# Exploring nanobody mutations against a TraR/DksA zinc finger protein

The target is a TraR/DksA C4-type zinc finger protein from the Bacteroidota/Chlorobiota group.

Target sequence: MKESVLTDKQKEEIREIIEQQIQEADKELKVLKELTAAVEPDSSIGRISRMDAINNKTVNDAAYRNTRTRLKRLKNVLEKVDDPDYGRCVRCGEPIAFGRIQIMPEKRVCVHCSK

Starting nanobody, numbered sequentially along its chain: QVQLVESGGGLVQAGGSLRLSCAVSGRTSSTGAAGWFRQAPGKEREFVATINWYDGSTLYADSVKGRFTISRDTAKNMVFLQMNSLKIEDTALYYCAVNTNPYRQYPYYLGAVDYWGQGTQVTVSS

The two are predicted to dock like this:
Amino acid sequence: MKESVLTDKQKEEIREIIEQQIQEADKELKVLKELTAAVEPDSSIGRISRMDAINNKTVNDAAYRNTRTRLKRLKNVLEKVDDPDYGRCVRCGEPIAFGRIQIMPEKRVCVHCSK
Amino acid sequence: QVQLVESGGGLVQAGGSLRLSCAVSGRTSSTGAAGWFRQAPGKEREFVATINWYDGSTLYADSVKGRFTISRDTAKNMVFLQMNSLKIEDTALYYCAVNTNPYRQYPYYLGAVDYWGQGTQVTVSS
Repeated sequence: MKESVLTDKQKEEIREIIEQQIQEADKELKVLKELTAAVEPDSSIGRISRMDAINNKTVNDAAYRNTRTRLKRLKNVLEKVDDPDYGRCVRCGEPIAFGRIQIMPEKRVCVHCSK
Repeated sequence: QVQLVESGGGLVQAGGSLRLSCAVSGRTSSTGAAGWFRQAPGKEREFVATINWYDGSTLYADSVKGRFTISRDTAKNMVFLQMNSLKIEDTALYYCAVNTNPYRQYPYYLGAVDYWGQGTQVTVSS
């Protein structure tokens, strides 16, 4: 029988953090979508789009893809927070430090196994 | 209040190397990500490199990819930029930049930066 790594209170805290990070990633993705669009950004709602878009398109494209991937991972782990194995490294099985989970809840490997 | 102090700039011949350092200090030491920007005379400030403070992942501007390496030392609260194979067009004032929102991962555009350093000059001569 596998014992859960996180308490119920910790799981609820992590769920709230994941939801907050989804909100922030959604906001970032909308800004980045404007910066990467083939059509000109809408200046009436884009607060940074014109200044950044001219100078940084390739970087903005990479940032858009990274943010989209992270958002997808955040949504996936939101569905898995209640799993008994959530909070264990998928490579070594050891508990991931709670502080790391609080900041990067979508990362499923511990610091040691990530490199 | 966060303070950023850059060092390591100077005059170097084309093809040479420099290493920039940035010390991050202050009352709120929460760092979500750190990065470097640069501004050449008569040009807009432009993104150079960024590093996620927690997982160490990086992004680089195309003009520096393969030549520059960003790194950080979380214990010392420091950010570094190793600049190799320097070109005349790398001449600029280099600014350290951080964001302090742990949920913002990417200070790769101006609006994502919470704090700026004063800059350190890098001059590349032929």

All structures and binding changes described here come from computer predictions, not laboratory measurements.

## Variant 1

The binder's Tyr54 rests on target Ile103 and Met104, and its Leu59 on target Ala62 and Ala63. With methionine in place of Tyr54 and tryptophan in place of Leu59, does it bind less or more avidly?

Prediction: Less avidly. No reliable pose emerges, and neither mutation can be blamed alone. The starting design remains the template, the best design so far.

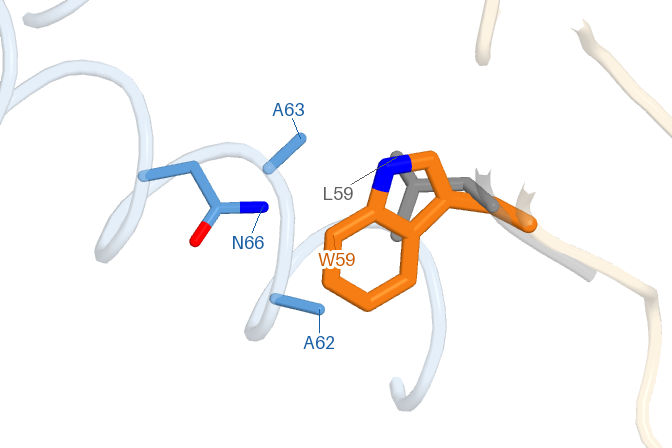
Tryptophan in place of Leu59 near target Ala62, Ala63 and Asn66, with the old side chain gray, the new one orange and target residues blue. Dashes in these pictures mark polar contacts in a single prediction; the discussion ignores those that don't recur across predictions.

## Variant 2

Arg104, in the binder's CDR3 loop, forms a salt bridge with target Glu28. Would lysine in its place loosen the grip?

Prediction: No, the grip stays about the same, and the template stands. Lysine only grazes target Glu24 and Glu28, suggesting that the bridge is dispensable.

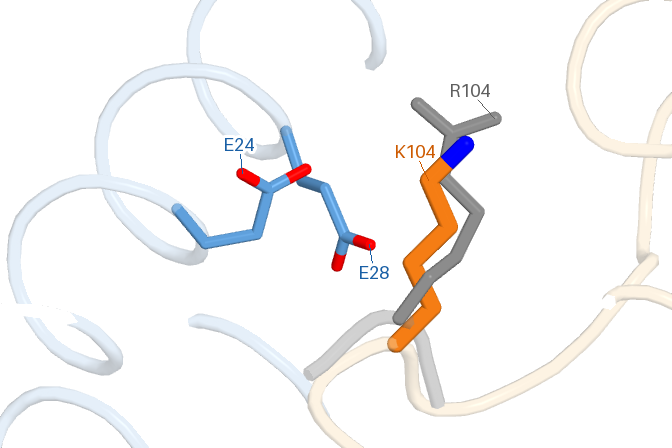
Lysine in place of Arg104, with target Glu24 and Glu28.

## Variant 3

The binder's Tyr108, in CDR3, lies against target Leu32 and Ala63. Is binding lost with isoleucine in its place?

Prediction: No, it is gained, and this becomes the template. Isoleucine meets target Val59 and Asn60 instead. A compact, branched hydrophobic side chain may fit this helix better than a broad ring.

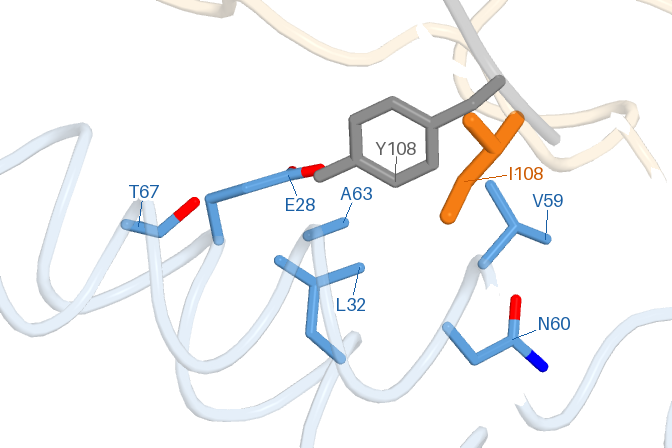
Isoleucine in place of Tyr108, with target Leu32, Val59, Asn60 and Ala63.

## Variant 4

The binder's Tyr109, in CDR3, hydrogen-bonds to target Glu28 and leans on Glu28, Val31 and Leu35. If we put phenylalanine in its place, do we lose affinity?

Prediction: Yes, affinity falls, so tyrosine stays. Phenylalanine touches target Val31, Leu32 and Leu35 but has no hydroxyl to offer Glu28, which probably explains the loss.

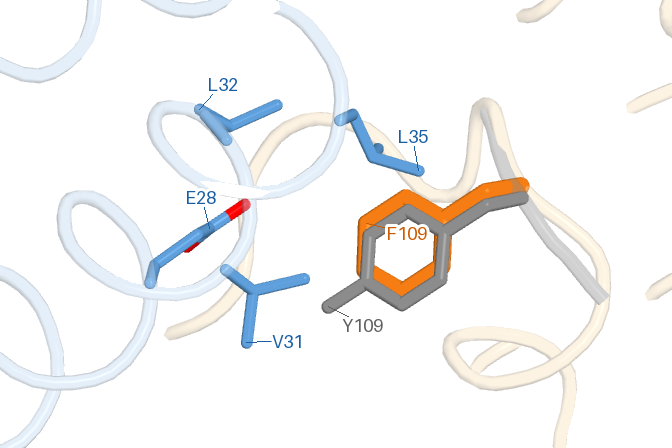
Phenylalanine in place of Tyr109, with target Glu28, Val31, Leu32 and Leu35.

## Variant 5

The binder's Tyr54, in CDR2, touches target Ile103 and Met104, while its Arg104 pairs with target Glu28. What happens with phenylalanine in place of Tyr54 and glutamate in place of Arg104?

Prediction: Binding gets weaker, and neither mutation is kept. The binder cannot be placed with confidence. Repulsion from target Glu28 is plausible, though this pair does not isolate it.

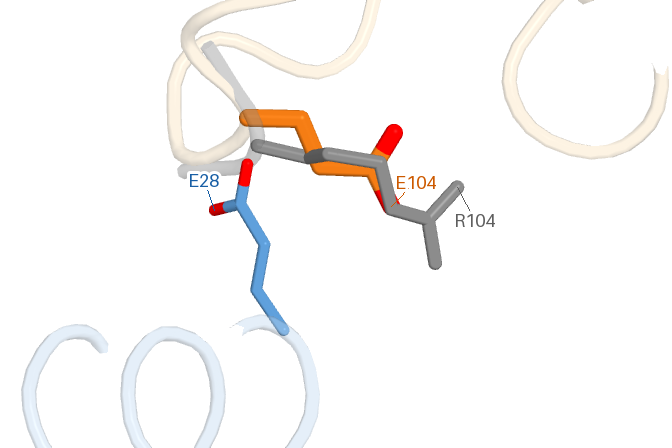
Glutamate in place of Arg104, with target Glu28.

## Variant 6

The binder's Leu59, in CDR2, now sits against target Val59 and Ala63. Would you keep or drop valine in its place?

Prediction: Either way; binding hardly shifts, so the template retains leucine. Valine touches target Ala62, while binder Gln105 gains contact with target Met104 and a hydrogen bond to the Ile103 backbone. A smaller hydrophobic residue seems adequate here.

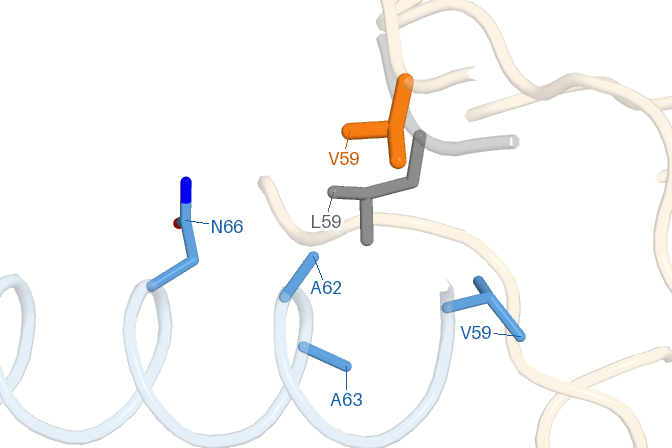
Valine in place of Leu59, with target Val59, Ala62 and Ala63.

## Variant 7

The binder's Tyr103, in CDR3, rests on target Gln21. With tryptophan in its place, does the variant bind less or more avidly than the template?

Prediction: About equally avidly, and the template stands. Tryptophan reaches target Glu24 as well as Gln21, so there seems to be room for a larger ring but little reward.

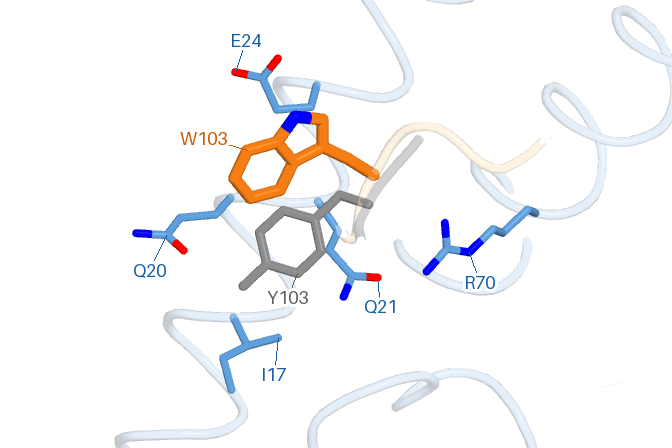
Tryptophan in place of Tyr103, with target Gln21 and Glu24.

## Variant 8

The binder's Ile108 contacts target Val59 and Asn60. With valine in its place, would the binder lose grip?

Prediction: No, its grip stays much the same, and isoleucine remains. Valine only brushes target Val59, so the earlier gain may owe more to removing tyrosine's bulk than to isoleucine's particular contacts.

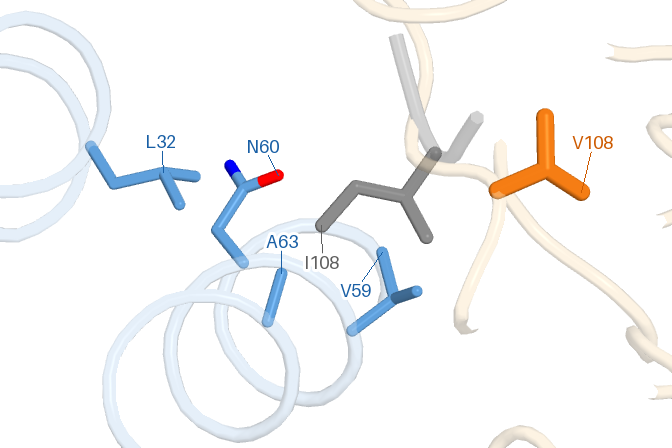
Valine in place of Ile108, with target Val59 and Asn60.

## Variant 9

The binder's Arg104 lies against target Glu28 in a salt bridge. Is binding lost with glutamate in its place as the only mutation?

Prediction: Yes, binding declines sharply, so arginine stays. No dependable pose is found. Since lysine is tolerated without the bridge, the likelier cause is a negative charge facing target Glu28 and nearby Glu24.

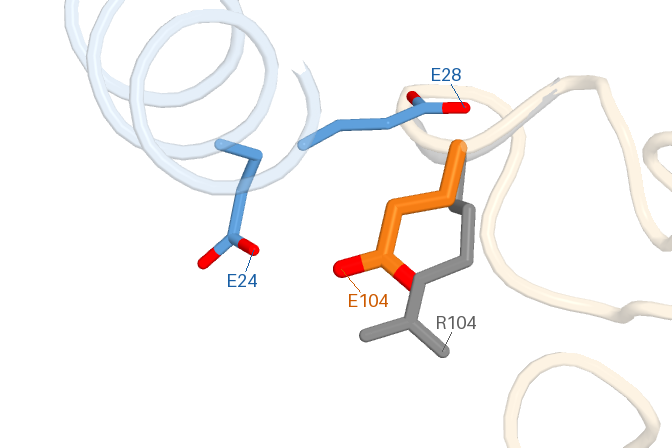
Glutamate in place of Arg104, with target Glu24 and Glu28.

## Variant 10

The binder's Tyr106, in CDR3, touches target Ala63 and Asn66, hydrogen-bonding to the latter. If we put histidine in its place, do we lose affinity?

Prediction: No, we gain it, and histidine joins the template. It still touches target Ala63 but hydrogen-bonds to Glu28. The smaller polar ring may be better placed to link these two helical stretches.

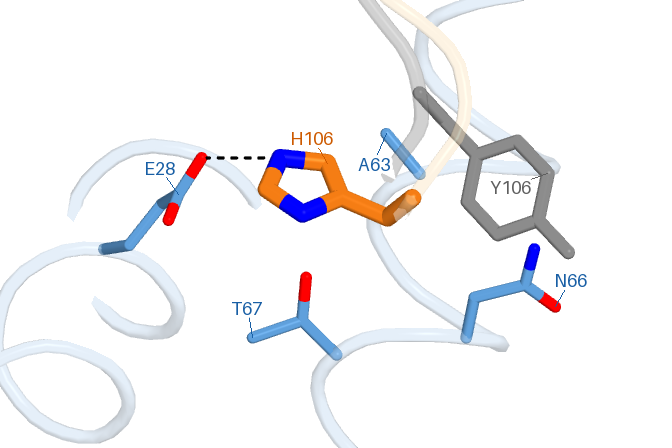
Histidine in place of Tyr106, with target Glu28, Ala63 and Asn66 and the old binder overlaid on the new pose.

## Variant 11

The binder's Tyr109 now touches target Leu32, Leu35, Val59 and Ala63, besides its hydrogen-bond partner Glu28. What happens to binding with threonine in its place?

Prediction: It gets much weaker, so tyrosine stays. Only the contact with target Val59 survives. Threonine has a hydroxyl but is apparently too short to reach Glu28 or cover the hydrophobic patch.

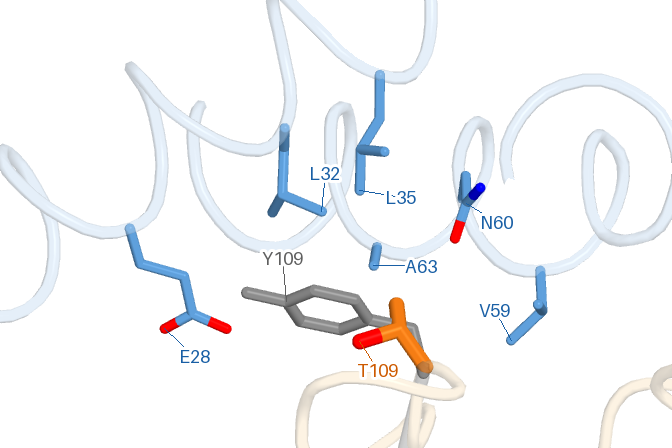
Threonine in place of Tyr109, with target Glu28, Leu32, Leu35 and Val59.

## Variant 12

The binder's Thr31, in CDR1, has no stable contact, while its Gln105, in CDR3, hydrogen-bonds to the backbone of target Ile103. Would you keep or drop a variant with isoleucine in place of Thr31 and methionine in place of Gln105?

Prediction: Drop it; binding suffers badly. Neither new residue settles against the target. The lost hydrogen bond may contribute, but the two mutations' effects cannot be separated.

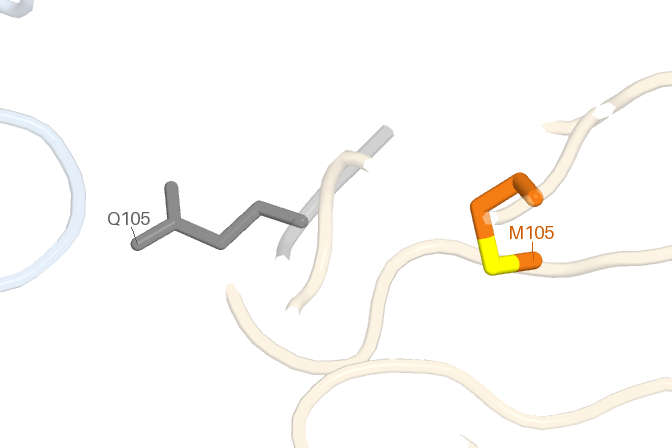
Methionine in place of Gln105, with the old binder overlaid on the new pose.

## Variant 13

The binder's Pro107, in CDR3, touches target Ala62 and Asn66, and its Tyr109 engages target Glu28 and the hydrophobic patch. With asparagine in place of Pro107 and threonine in place of Tyr109, does it bind less or more avidly?

Prediction: Less avidly, and the template stands. Asparagine skims target Ala63, and threonine meets Asn60. Losing Tyr109, already harmful alone, could account for the decline.

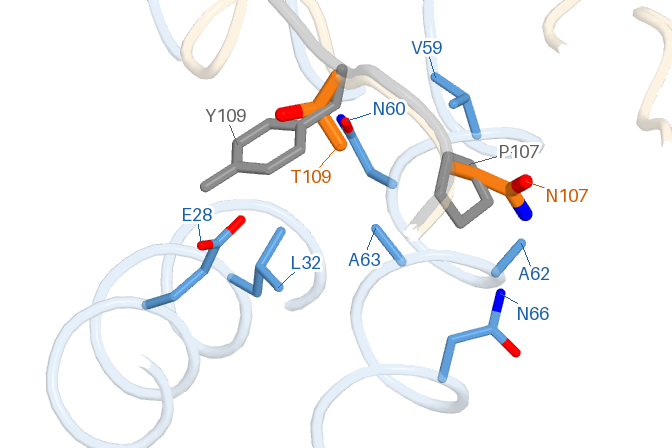
Asparagine in place of Pro107 and threonine in place of Tyr109, with target Glu28, Asn60, Ala62, Ala63 and Asn66.

## Variant 14

The binder's Tyr54 still contacts target Ile103 and Met104, and its Arg104 bridges to target Glu28. Would phenylalanine in place of Tyr54 and alanine in place of Arg104 loosen the grip?

Prediction: No, the grip is roughly unchanged, and neither is adopted. Phenylalanine retains target Ile103, alanine makes no lasting contact, and binder Glu44 comes near the like-charged target Asp52. Avoiding an acid at binder position 104 seems to matter more than keeping the bridge.

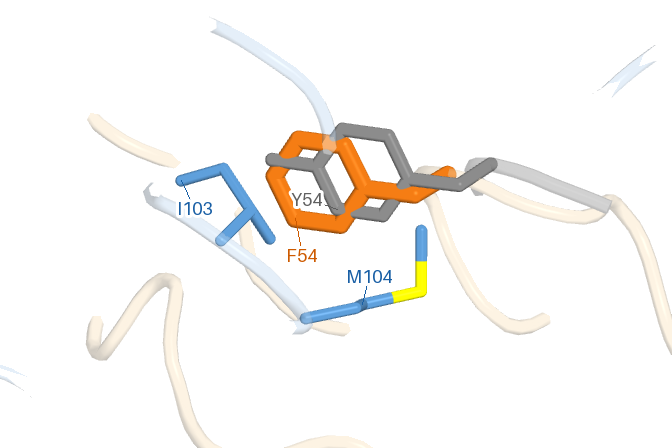
Phenylalanine in place of Tyr54, with target Ile103 and Met104.

## Variant 15

The binder's Gln105 bonds to the backbone of target Ile103, and its Pro107 rests on target Ala62 and Asn66. Is binding lost with methionine in place of Gln105 and leucine in place of Pro107?

Prediction: No, it improves greatly, and both enter the template. The pose shifts, with methionine lying against target Asn66 and Arg70, while leucine has no consistent partner. Binder Asn101 and His106 gain hydrogen bonds to target Glu24 and Asn66, respectively, and binder Tyr103 reaches target Ile103.

Removing the rigid proline may let the loop resettle so that methionine finds a seat it lacks in variant 12, but the credit belongs to the pair.

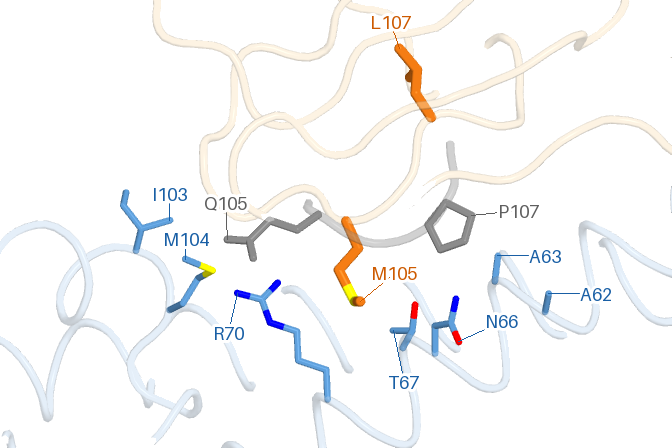
Methionine in place of Gln105 and leucine in place of Pro107, with target Ala62, Asn66, Arg70 and Ile103.

## Variant 16

The binder's Met105 lies along target Asn66 and Arg70. If we put aspartate in its place, do we lose affinity?

Prediction: Yes, affinity falls steeply, so methionine stays. Salt bridges form from the new aspartate to target Arg70 and from binder Asp55 to target Lys107. However, binder Tyr103 loses its backbone hydrogen bond to Arg70, and binder His106 stops packing against Asn66. Exposed charge pairs probably cannot repay the loss of methionine's fit and these neighboring contacts.

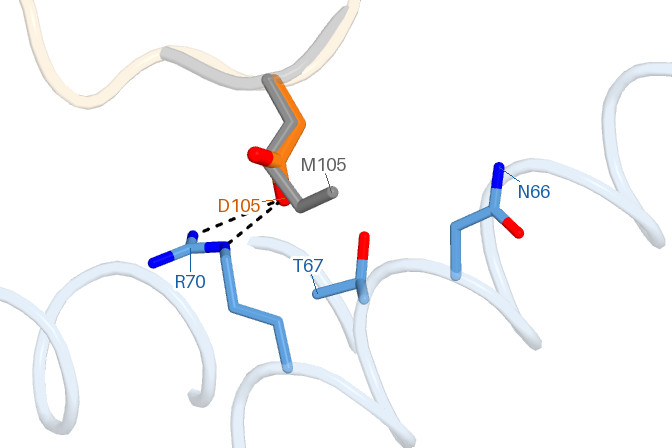
Aspartate in place of Met105, with target Asn66, Thr67 and Arg70.

## Variant 17

The binder's Tyr103 now touches target Ile17, Gln21 and Ile103, and its backbone bonds to Arg70. What happens to binding with histidine in its place?

Prediction: Nothing really, and the template stands. Histidine gives up target Ile17 but adds hydrogen bonds to Gln21 and the Ile103 backbone, perhaps an even trade.

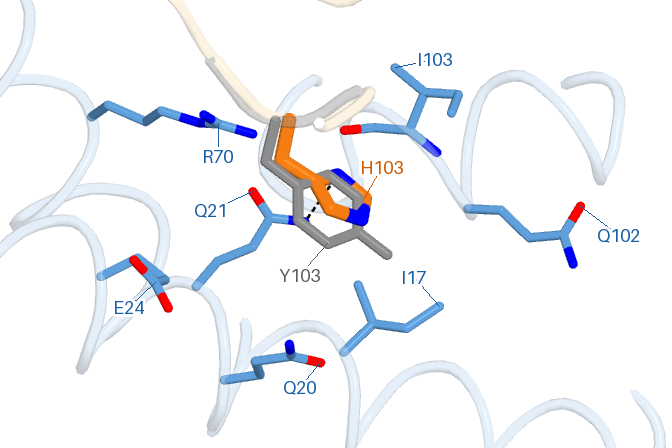
Histidine in place of Tyr103, with target Ile17, Gln21, Arg70 and Ile103.

## Variant 18

The binder's Tyr109 hydrogen-bonds to target Glu28 and lies against Glu28, Val31 and Leu35. Would you keep or drop tryptophan in its place?

Prediction: Drop it; binding suffers. Tryptophan touches target Val31, Leu32, Leu35 and Asp52 but makes no bond to Glu28. Binder Met105 gains target Thr67, while binder Tyr103 loses target Ile103. As with phenylalanine, hydrophobic contact seems unable to replace tyrosine's hydrogen bond.

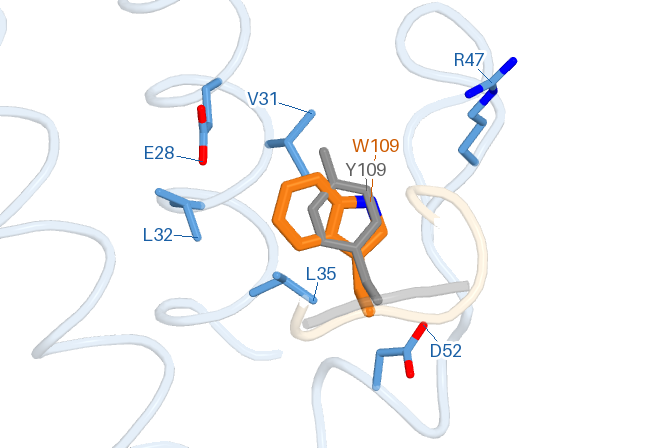
Tryptophan in place of Tyr109, with target Glu28, Val31, Leu32, Leu35 and Asp52.

## What does this target want from a binder?

The best design is variant 15, predicted to bind far better than the start and modelled with a confident interface. Its mutations give it Met105, His106, Leu107 and Ile108.

Final sequence: QVQLVESGGGLVQAGGSLRLSCAVSGRTSSTGAAGWFRQAPGKEREFVATINWYDGSTLYADSVKGRFTISRDTAKNMVFLQMNSLKIEDTALYYCAVNTNPYRMHLIYLGAVDYWGQGTQVTVSS

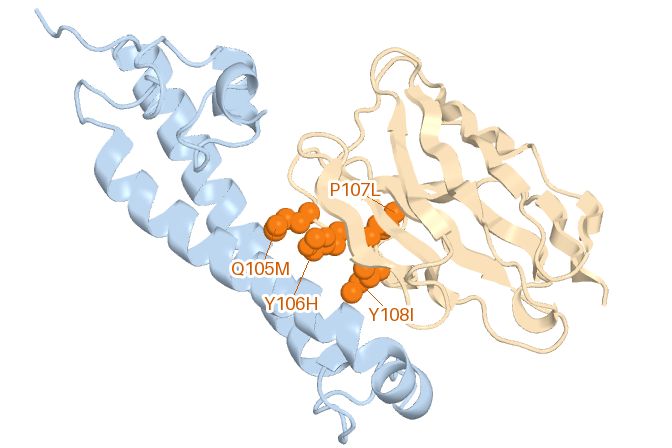
The final complex, with the target pale blue, the binder pale orange and side chains that differ from the start as orange spheres.

The predictions favor an interface carried mainly by CDR3. Binder position 109 does best with tyrosine, whose ring covers target Val31 and Leu35 while its hydroxyl reaches Glu28. Position 108 favors a compact, branched hydrophobic residue near target Val59, and position 106 favors histidine over tyrosine beside target Ala63. Methionine at 105, introduced together with leucine at 107, suits the surface of target Asn66 and Arg70.

Binder position 103 accepts each of the rings tried, and position 104 can do without its salt bridge. Outside CDR3, the binder's Tyr54 covers target Ile103 and Met104, its Phe47 and Leu59 meet target Val59, and its Asp62 hydrogen-bonds to target Thr58.

The predictions argue against replacing Tyr109 and against acidic residues at binder positions 104 or 105, even where a new salt bridge is on offer.